Student: The target is a bacterial MmcQ/YjbR family DNA-binding protein: MTTREEALAYCLTFPNVYQDAPFHDDNWQLARYKKNKKTFALVYERGGSIWVNVKVAPEWRDFWRQTYEAVIPGWHQNKEHWNTIILDGSVPENDIKRMIAESYDLIVGKAARKTVRKTKKIVQD

The starting nanobody, numbered sequentially along its chain, is: QLQLVESGGGLVQAGGSMRLSCAASRNIRNYVMGWHRQAPGKQRELVAKIIFEDTSYADSVKGRFTISRDNTKNTVYLQMNSLKVEDTAVYYCAADPLTTSGQYWGQGTQVTVSS

Backbone model:
């Protein structure tokens, strides 16, 4: 997963979501939950790569940042609760999808995922 | 709950300059800020927007208008140079939060460019 279209296509697979853009911007594309209008993914180009900002549970924030150089503190977001994924090909697609899905669950108001073993398994990979 | 108040509009001669200000009632650091205008008998159009470090402009104003912001003053500016009669409009400040939908609009300030 490296393109804007791939990232947005995955975001749009979740229930009750829509794509939006601030003032119809060509670059900043937002995936939002219909029922509360909150954004769970911000997809944009920066530095020749697609960047994706996602909400993250505090207990998983540092794990993803330590696992991947391409996962950094949320760019222009609350760095306690947001990470940025740089889609430069270095982050496996399944982990990008996991981070997007976790962000969606947080925005919807579901409890944080309790799959600690799954996250530890990723670190061991 | 974000309130936006525009100021700095008025009458100016063609070729002149004018600076519009938009005062926000709260911190605007995490908002996309924009200037729109509505000329008589026309639809409202985006003139300029600023998304963090990135600015963009309508083709009709590129090279003449500059959007900027001062987050410490919760203020957005539109510097308008080389004004033309066709720039005559009501100018609106607008804000769009990235983390949730919902737009905030000022009441507008009139800019009149005379020949």
């Amino acid at each position: 997963m490296t393109t804007r279209e791939e990232a947005l296509a995955y975001c749009l697979t979740f229930p009750n979501v829509y794509q939006d853009a601030p003032f119809h911007d060509d670059n900043w594309q937002l995936a939002r939950y219909k029922k509360n209008k909150k954004t769970f993914a911000l997809v944009y180009e920066r530095g020749g790569s697609i960047w994706v900002n996602v909400k993250v549970a505090p207990e998983w924030r540092d794990f993803w940042r330590q696992t991947y150089e391409a996962v950094i503190p949320g760019w222009h977001q609350n760095k306690e609760h947001w990470n940025t994924i740089i889609l430069d090909g270095s982050v496996p697609e399944n982990d990008i999808k996991r981070m997007i899905a976790e962000s969606y669950d947080l925005i919807v108001g579901k409890a944080a995922r309790k799959t600690v073993r799954k996250t530890k398994k990723i670190v061991q990979d | 709950q974000l309130q936006l108040v525009e100021s700095g509009g008025g009458l100016v001669q063609a070729g002149g300059s004018m600076r519009l200000s938009c005062a926000a009632s709260r911190n605007i650091r995490n908002y996309v800020m924009g200037w729109h205008r509505q000329a008589p008998g026309k639809q409202r159009e985006l003139v300029a927007k600023i998304i963090f470090e990135d600015t963009s402009y309508a083709d009709s104003v590129k090279g003449r208008f500059t959007i900027s912001r001062d987050n410490t003053k919760n203020t957005v500016y539109l510097q308008m140079n080389s004004l033309k009669v066709e720039d005559t409009a009501v100018y609106y400040c607008a804000a769009d939060p990235l983390t949730t939908s919902g737009q905030y609009w000022g009441q507008g300030t009139q800019v009149t460019v005379s020949s």

All structures and binding effects here are computed, not measured, and may be mistaken.

What is your verdict on D96S+T100Y: a help, a hindrance, or neither for binding?

Tutor: A predicted help, so it becomes the parent. Ser96 still touches target Phe23 but leaves Pro22. Tyr100 keeps the backbone hydrogen bond to target Arg32 and the packing against Lys38, losing threonine's bond to the Lys37 backbone. These losses don't explain the gain, and neither edit can take sole credit.

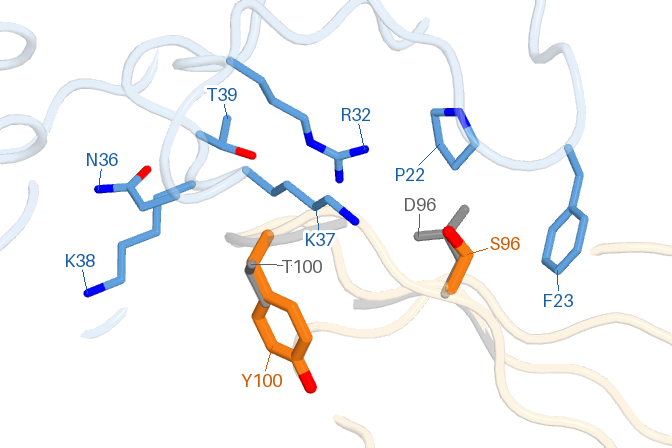
D96S+T100Y near target Pro22, Phe23, Arg32 and Lys38, with old side chains gray, new ones orange and target residues blue. Only one of the repeated predictions is pictured each time, with dashes for its possible hydrogen bonds; the discussion ignores those that don't recur across predictions.

Student: Would V32A be a stronger or a weaker candidate?

Tutor: Stronger, the prediction suggests, and it is carried forward. In CDR1, alanine touches target Pro22 and Phe23 as valine does. Binder Lys49 now reaches that phenylalanine, and binder Ser96 and Leu98 that proline, so the smaller side chain may let this target loop settle closer. In exchange, binder Phe52 leaves target Trp75, and Leu98 leaves target Leu30 and Leu42.

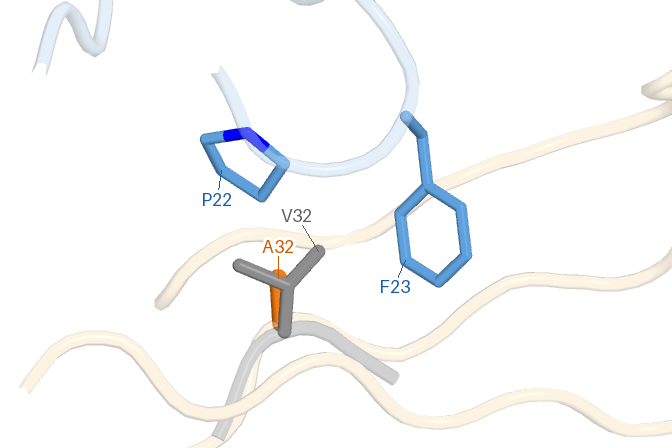
V32A beside target Pro22 and Phe23.

Student: Does I51A+D54Y gain or lose affinity compared with the parent?

Tutor: It loses a great deal of predicted affinity. In the parent's CDR2, Ile51 rests against target Asp25 and Trp28, and Asp54 hydrogen-bonds to that tryptophan. The variant has no reliable pose. Lost packing or an awkwardly bulky tyrosine could be responsible.

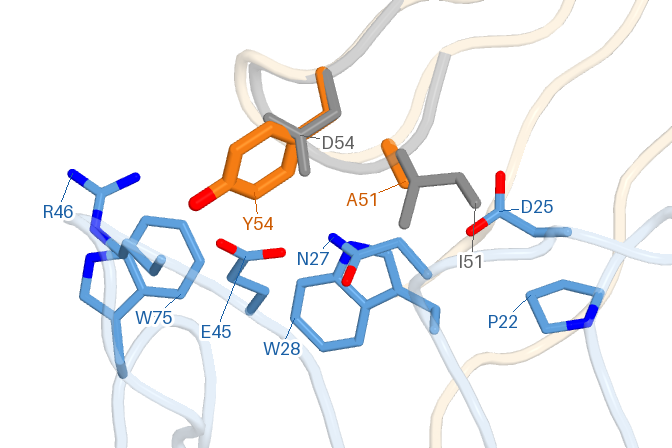
I51A+D54Y laid onto the parent's pose, near target Asp25, Asn27 and Trp28.

Student: Is Y31F+A32V+M33L a help, a hindrance, or neither?

Tutor: A hindrance, as modelled. Binder position 31 has no steady contact either way, and Leu33 loses methionine's faint touch on target Phe23. With Val32 back, the added contacts to target Pro22 and Phe23 disappear, and binder Leu98 returns to target Leu30 and Leu42. This largely reverses the V32A round, making valine the likeliest cause.

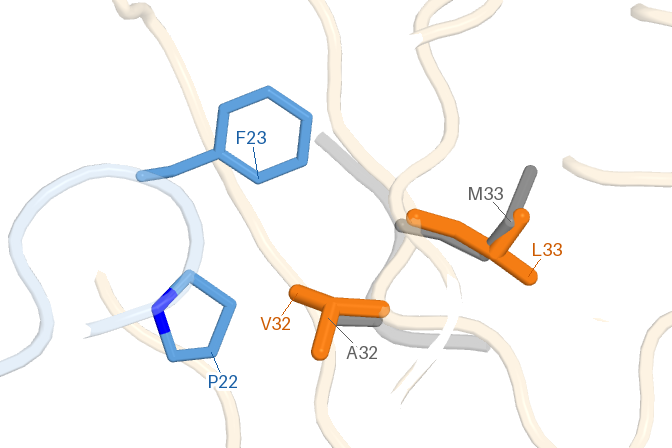
A32V+M33L beside target Pro22 and Phe23.

Student: Would L98R make a stronger or a weaker binder?

Tutor: Far weaker, by prediction. This CDR3 position keeps its backbone bond to target Thr39 but leaves Pro22, instead reaching target Trp28 and Leu42 and hydrogen-bonding to the His76 backbone. Those new contacts may not repay the cost of placing a charge in largely hydrophobic surroundings.

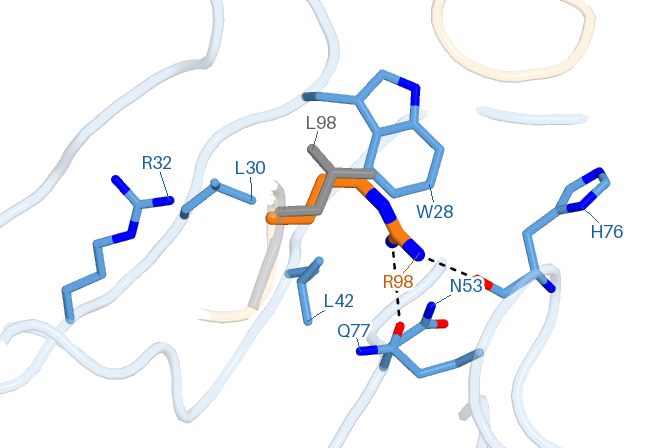
L98R among target Trp28, Leu30, Leu42 and His76.

Student: Explain whether D54E+Y100F gains or loses affinity.

Tutor: Neither; predicted affinity is conserved, and the parent stays. Glu54 keeps the bond to target Trp28 and adds one to Asn27, but its charge approaches target Asp25, perhaps cancelling the benefit. Phe100 holds tyrosine's contacts with target Arg32 and Lys38, suggesting the hydroxyl is dispensable.

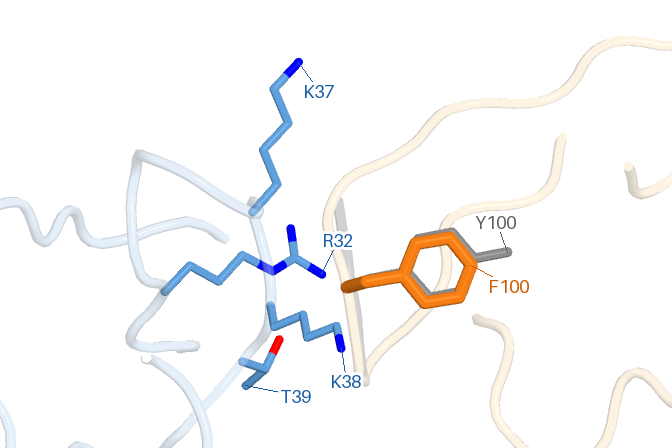
Y100F near target Arg32, Lys37 and Lys38.

Student: Could you give me your verdict on A95V+L98F+Y100T?

Tutor: A large predicted hindrance, with no dependable pose. In the parent, Ala95 grazes target Phe23, Leu98 meets target Pro22 and Thr39, and Tyr100 meets target Arg32 and Lys38. The starting design accommodates Thr100, so crowding at 95 or 98 seems more plausible, though the edits aren't separated.

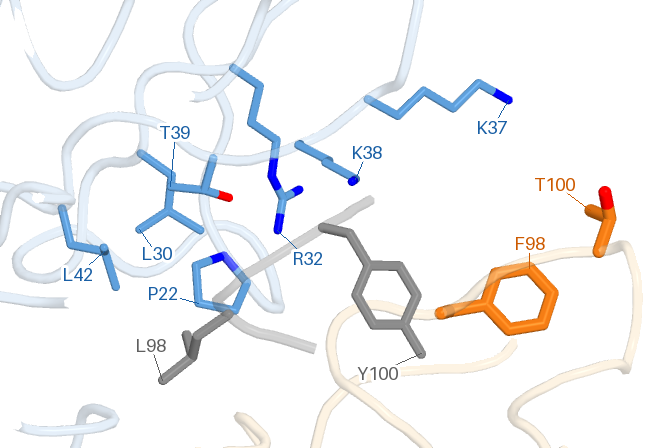
L98F+Y100T laid onto the parent's pose, near target Pro22, Arg32, Lys38 and Leu42.

Student: Is I51Y+T99L a stronger or a weaker candidate?

Tutor: Much weaker, it seems from the prediction, which cannot place it with confidence. The parent's Thr99 bonds to target Thr39 backbone to backbone, which leucine could in principle also do. Tyrosine may be too large for Ile51's place against target Asp25 and Trp28, but either edit could contribute.

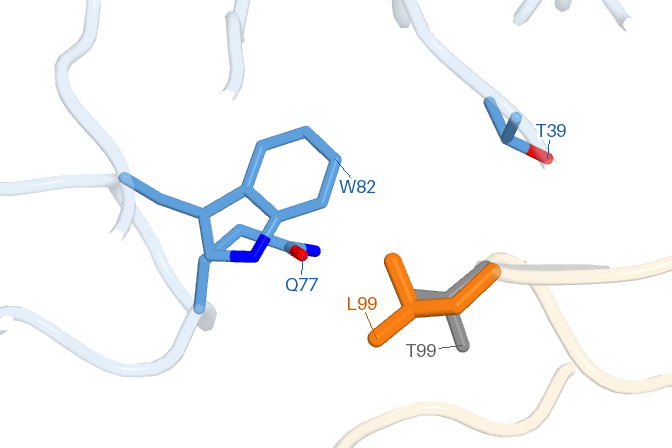
T99L near target Thr39, Gln77 and Trp82.

Student: Does affinity rise or fall with E53G+L98V?

Tutor: Neither; computed affinity holds, and the parent stays. Gly53 gives up a salt bridge to target Arg46 and packing against Trp75. Val98 keeps the backbone bond to target Thr39 while trading Pro22 for Leu42. Either the salt bridge is worth little, or valine offsets its loss.

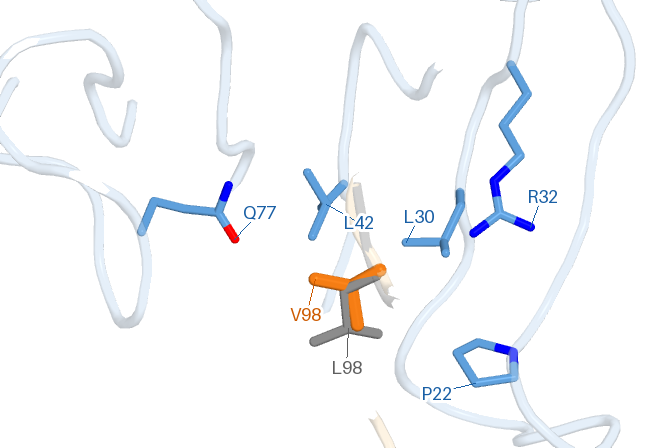
L98V near target Pro22, Leu30 and Leu42.

Student: Does T55P+Y100V help, hinder, or do neither?

Tutor: Neither, really, as modelled, so it isn't kept. Binder position 55 makes no lasting contact before or after. Val100 retains the backbone bond to target Arg32 and lies against Lys37 as well as Lys38, so a ring seems unnecessary here. Meanwhile binder Leu98 gains target Leu42, and binder Ser96 loses target Pro22.

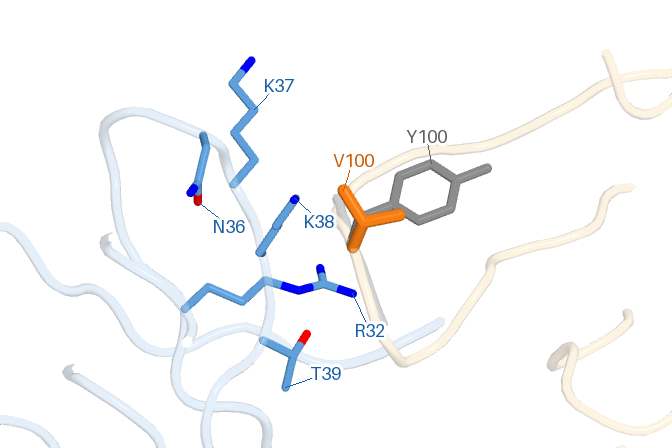
Y100V beside target Arg32, Lys37 and Lys38.

Student: Would Y31F alone be stronger or weaker?

Tutor: Neither; it is predicted to be equivalent, and the parent stands. Neither ring engages the target steadily, and a new hydrogen bond from binder Asn30 to target Gln77 brings no evident benefit. This supports the suspicion of Val32 in the earlier CDR1 triple edit.

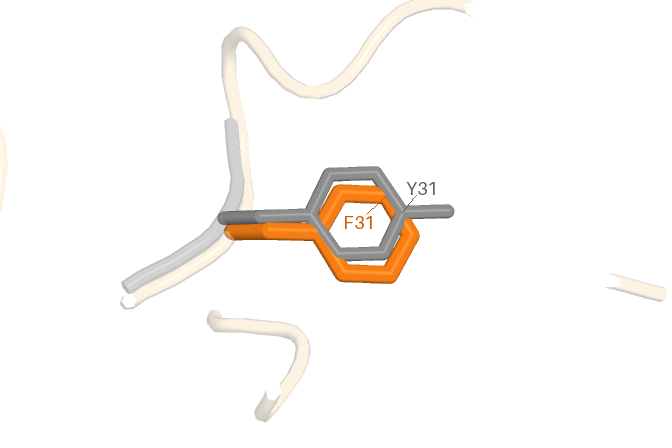
Y31F, with no target residue close enough to be drawn.

Student: Explain whether N30Q+A95S gains or loses affinity against the parent.

Tutor: Neither; expected affinity is about the same, so the edits are dropped. Where Asn30 only brushes target His76, the longer Gln30 hydrogen-bonds to its backbone. Ser95 skims target Phe23 as alanine does, and binder Ile51 picks up target Pro22. The new bond may merely replace one with water.

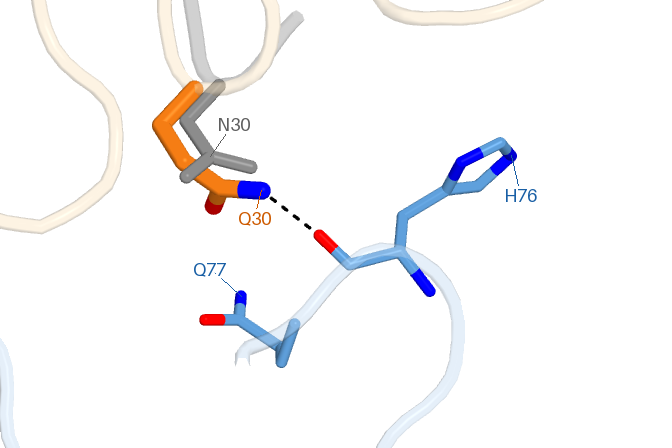
N30Q near target His76 and Gln77.

Student: And your verdict on S96A: help, hindrance, or neither?

Tutor: Neither, by prediction, and the parent keeps serine. Ala96 stays against target Phe23 but loses Pro22. Serine's hydroxyl apparently contributes little.

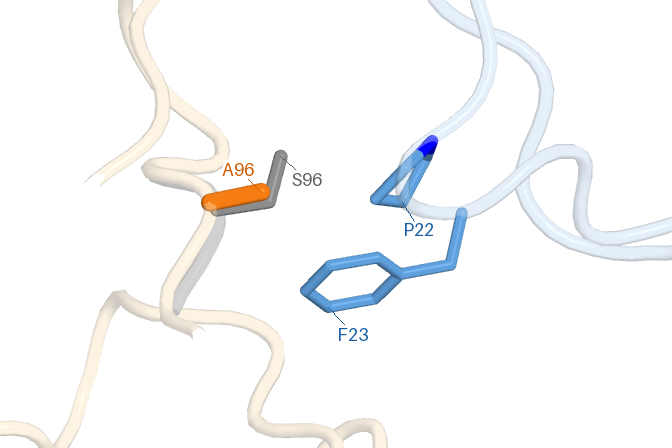
S96A beside target Pro22 and Phe23.

Student: Would M33L+S96D+G102P be a stronger or a weaker candidate?

Tutor: Stronger, as computed, and it becomes the parent. Asp96 keeps serine's contacts with target Pro22 and Phe23 and adds a salt bridge to target Arg32. Leu33, like methionine, only grazes target Phe23. Pro102, like glycine, makes no steady contact, but may stiffen CDR3.

The backbone bond to target Arg32 shifts from binder Pro97 to Leu98, which also gains target Leu42, and binder Asn30 settles against target His76. Binder Ala32 loses target Pro22, and binder Ser101 loses target Arg32. The starting design has Asp96 without the bridge, so its value may depend on the surrounding loop; no single edit earns the credit.

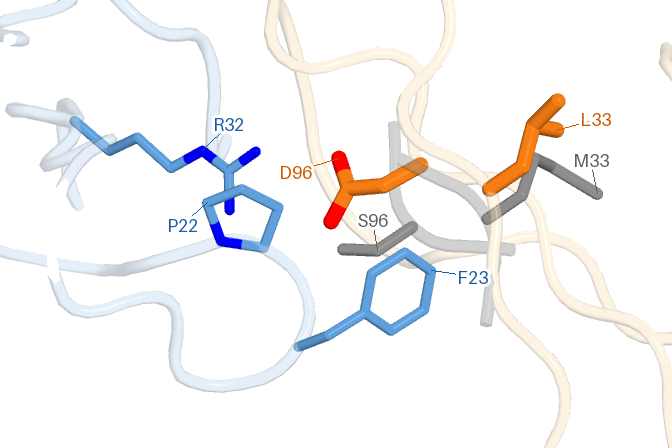
M33L+S96D near target Pro22, Phe23 and Arg32.

Student: Does F52L gain or lose affinity?

Tutor: It loses predicted affinity. Leu52 in CDR2 still touches target Trp28 and His76, and binder Glu53 even gains a hydrogen bond to that histidine, so the contacts alone don't explain it. A flat aromatic ring probably fits those target rings better than a branched chain does.

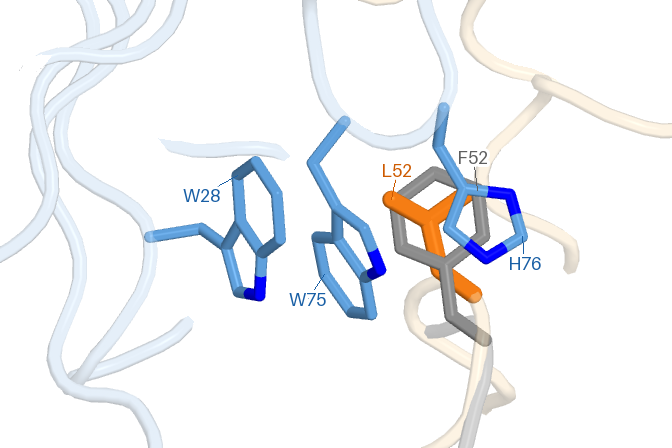
F52L among target Trp28, Trp75 and His76.

Student: Is N30Y+I51N+L98I a help, a hindrance, or neither?

Tutor: A severe predicted hindrance, leaving no trustworthy pose. In the parent, Asn30 touches target His76, Ile51 covers target Asp25 and Trp28, and Leu98 fits against target Pro22 and Leu42. Bulk at 30, polarity at 51 or altered branching at 98 could each interfere. Every round replacing Ile51 fares badly, though always alongside other edits.

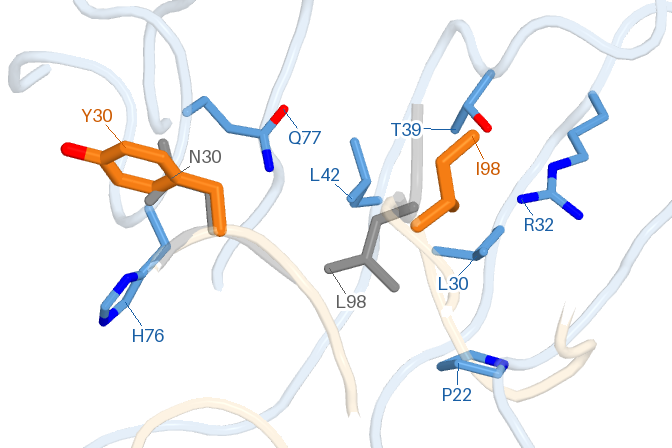
N30Y+L98I laid onto the parent's pose, near target Pro22, Leu42 and His76.

Student: Would T99V be stronger or weaker?

Tutor: Neither; it seems equivalent in the prediction, so threonine stays. Valine has a similar shape and keeps both the backbone bond to target Thr39 and the packing against Trp82. The hydroxyl looks unnecessary.

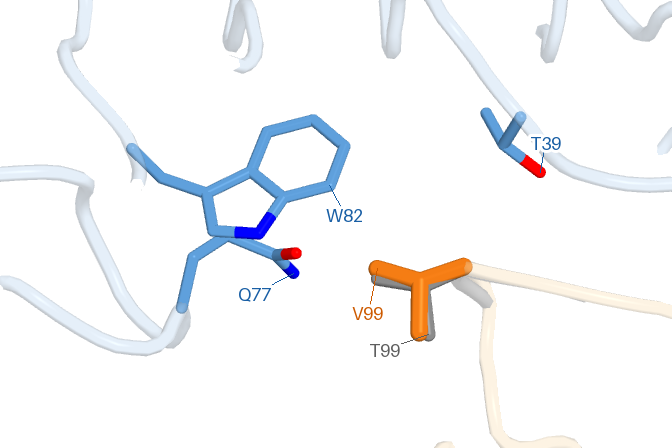
T99V near target Thr39, Gln77 and Trp82.

Student: Which design ranks best overall?

Tutor: The one carrying V32A+M33L+T100Y+G102P, with position 96 back at aspartate. It has a confidently modelled interface and is predicted to bind far better than the start: QLQLVESGGGLVQAGGSMRLSCAASRNIRNYALGWHRQAPGKQRELVAKIIFEDTSYADSVKGRFTISRDNTKNTVYLQMNSLKVEDTAVYYCAADPLTYSPQYWGQGTQVTVSS

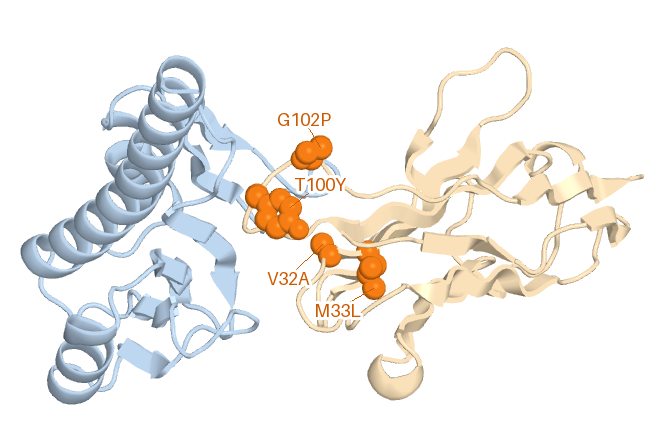
The whole final complex, with the target pale blue, the binder pale orange and side chains that differ from the start as orange spheres.

Student: What does this target want from a binder?

Tutor: The predictions favor a close fit around target Phe23, supplied by binder Ala32, His36, Leu46, Lys49, Ala94, Asp96 and Gln103, with alanine preferred over valine at 32. In CDR2, they favor aromatic Phe52 against target Trp28 and His76, and probably a medium hydrophobic side chain like Ile51. Binder Lys49 and Asp96 pair with the charges of target Asp25 and Arg32.

CDR3 positions 98 to 101 hold target Arg32, Lys37 and Thr39 through backbone bonds, which may be why valine is tolerated at 99, and valine or phenylalanine at 100. Position 98 suits a modest aliphatic residue, leucine or perhaps valine. The predictions argue against arginine at 98 and leucine at 52 and, less certainly because those edits come in groups, against replacing Ile51 or adding bulk at 95 and 98.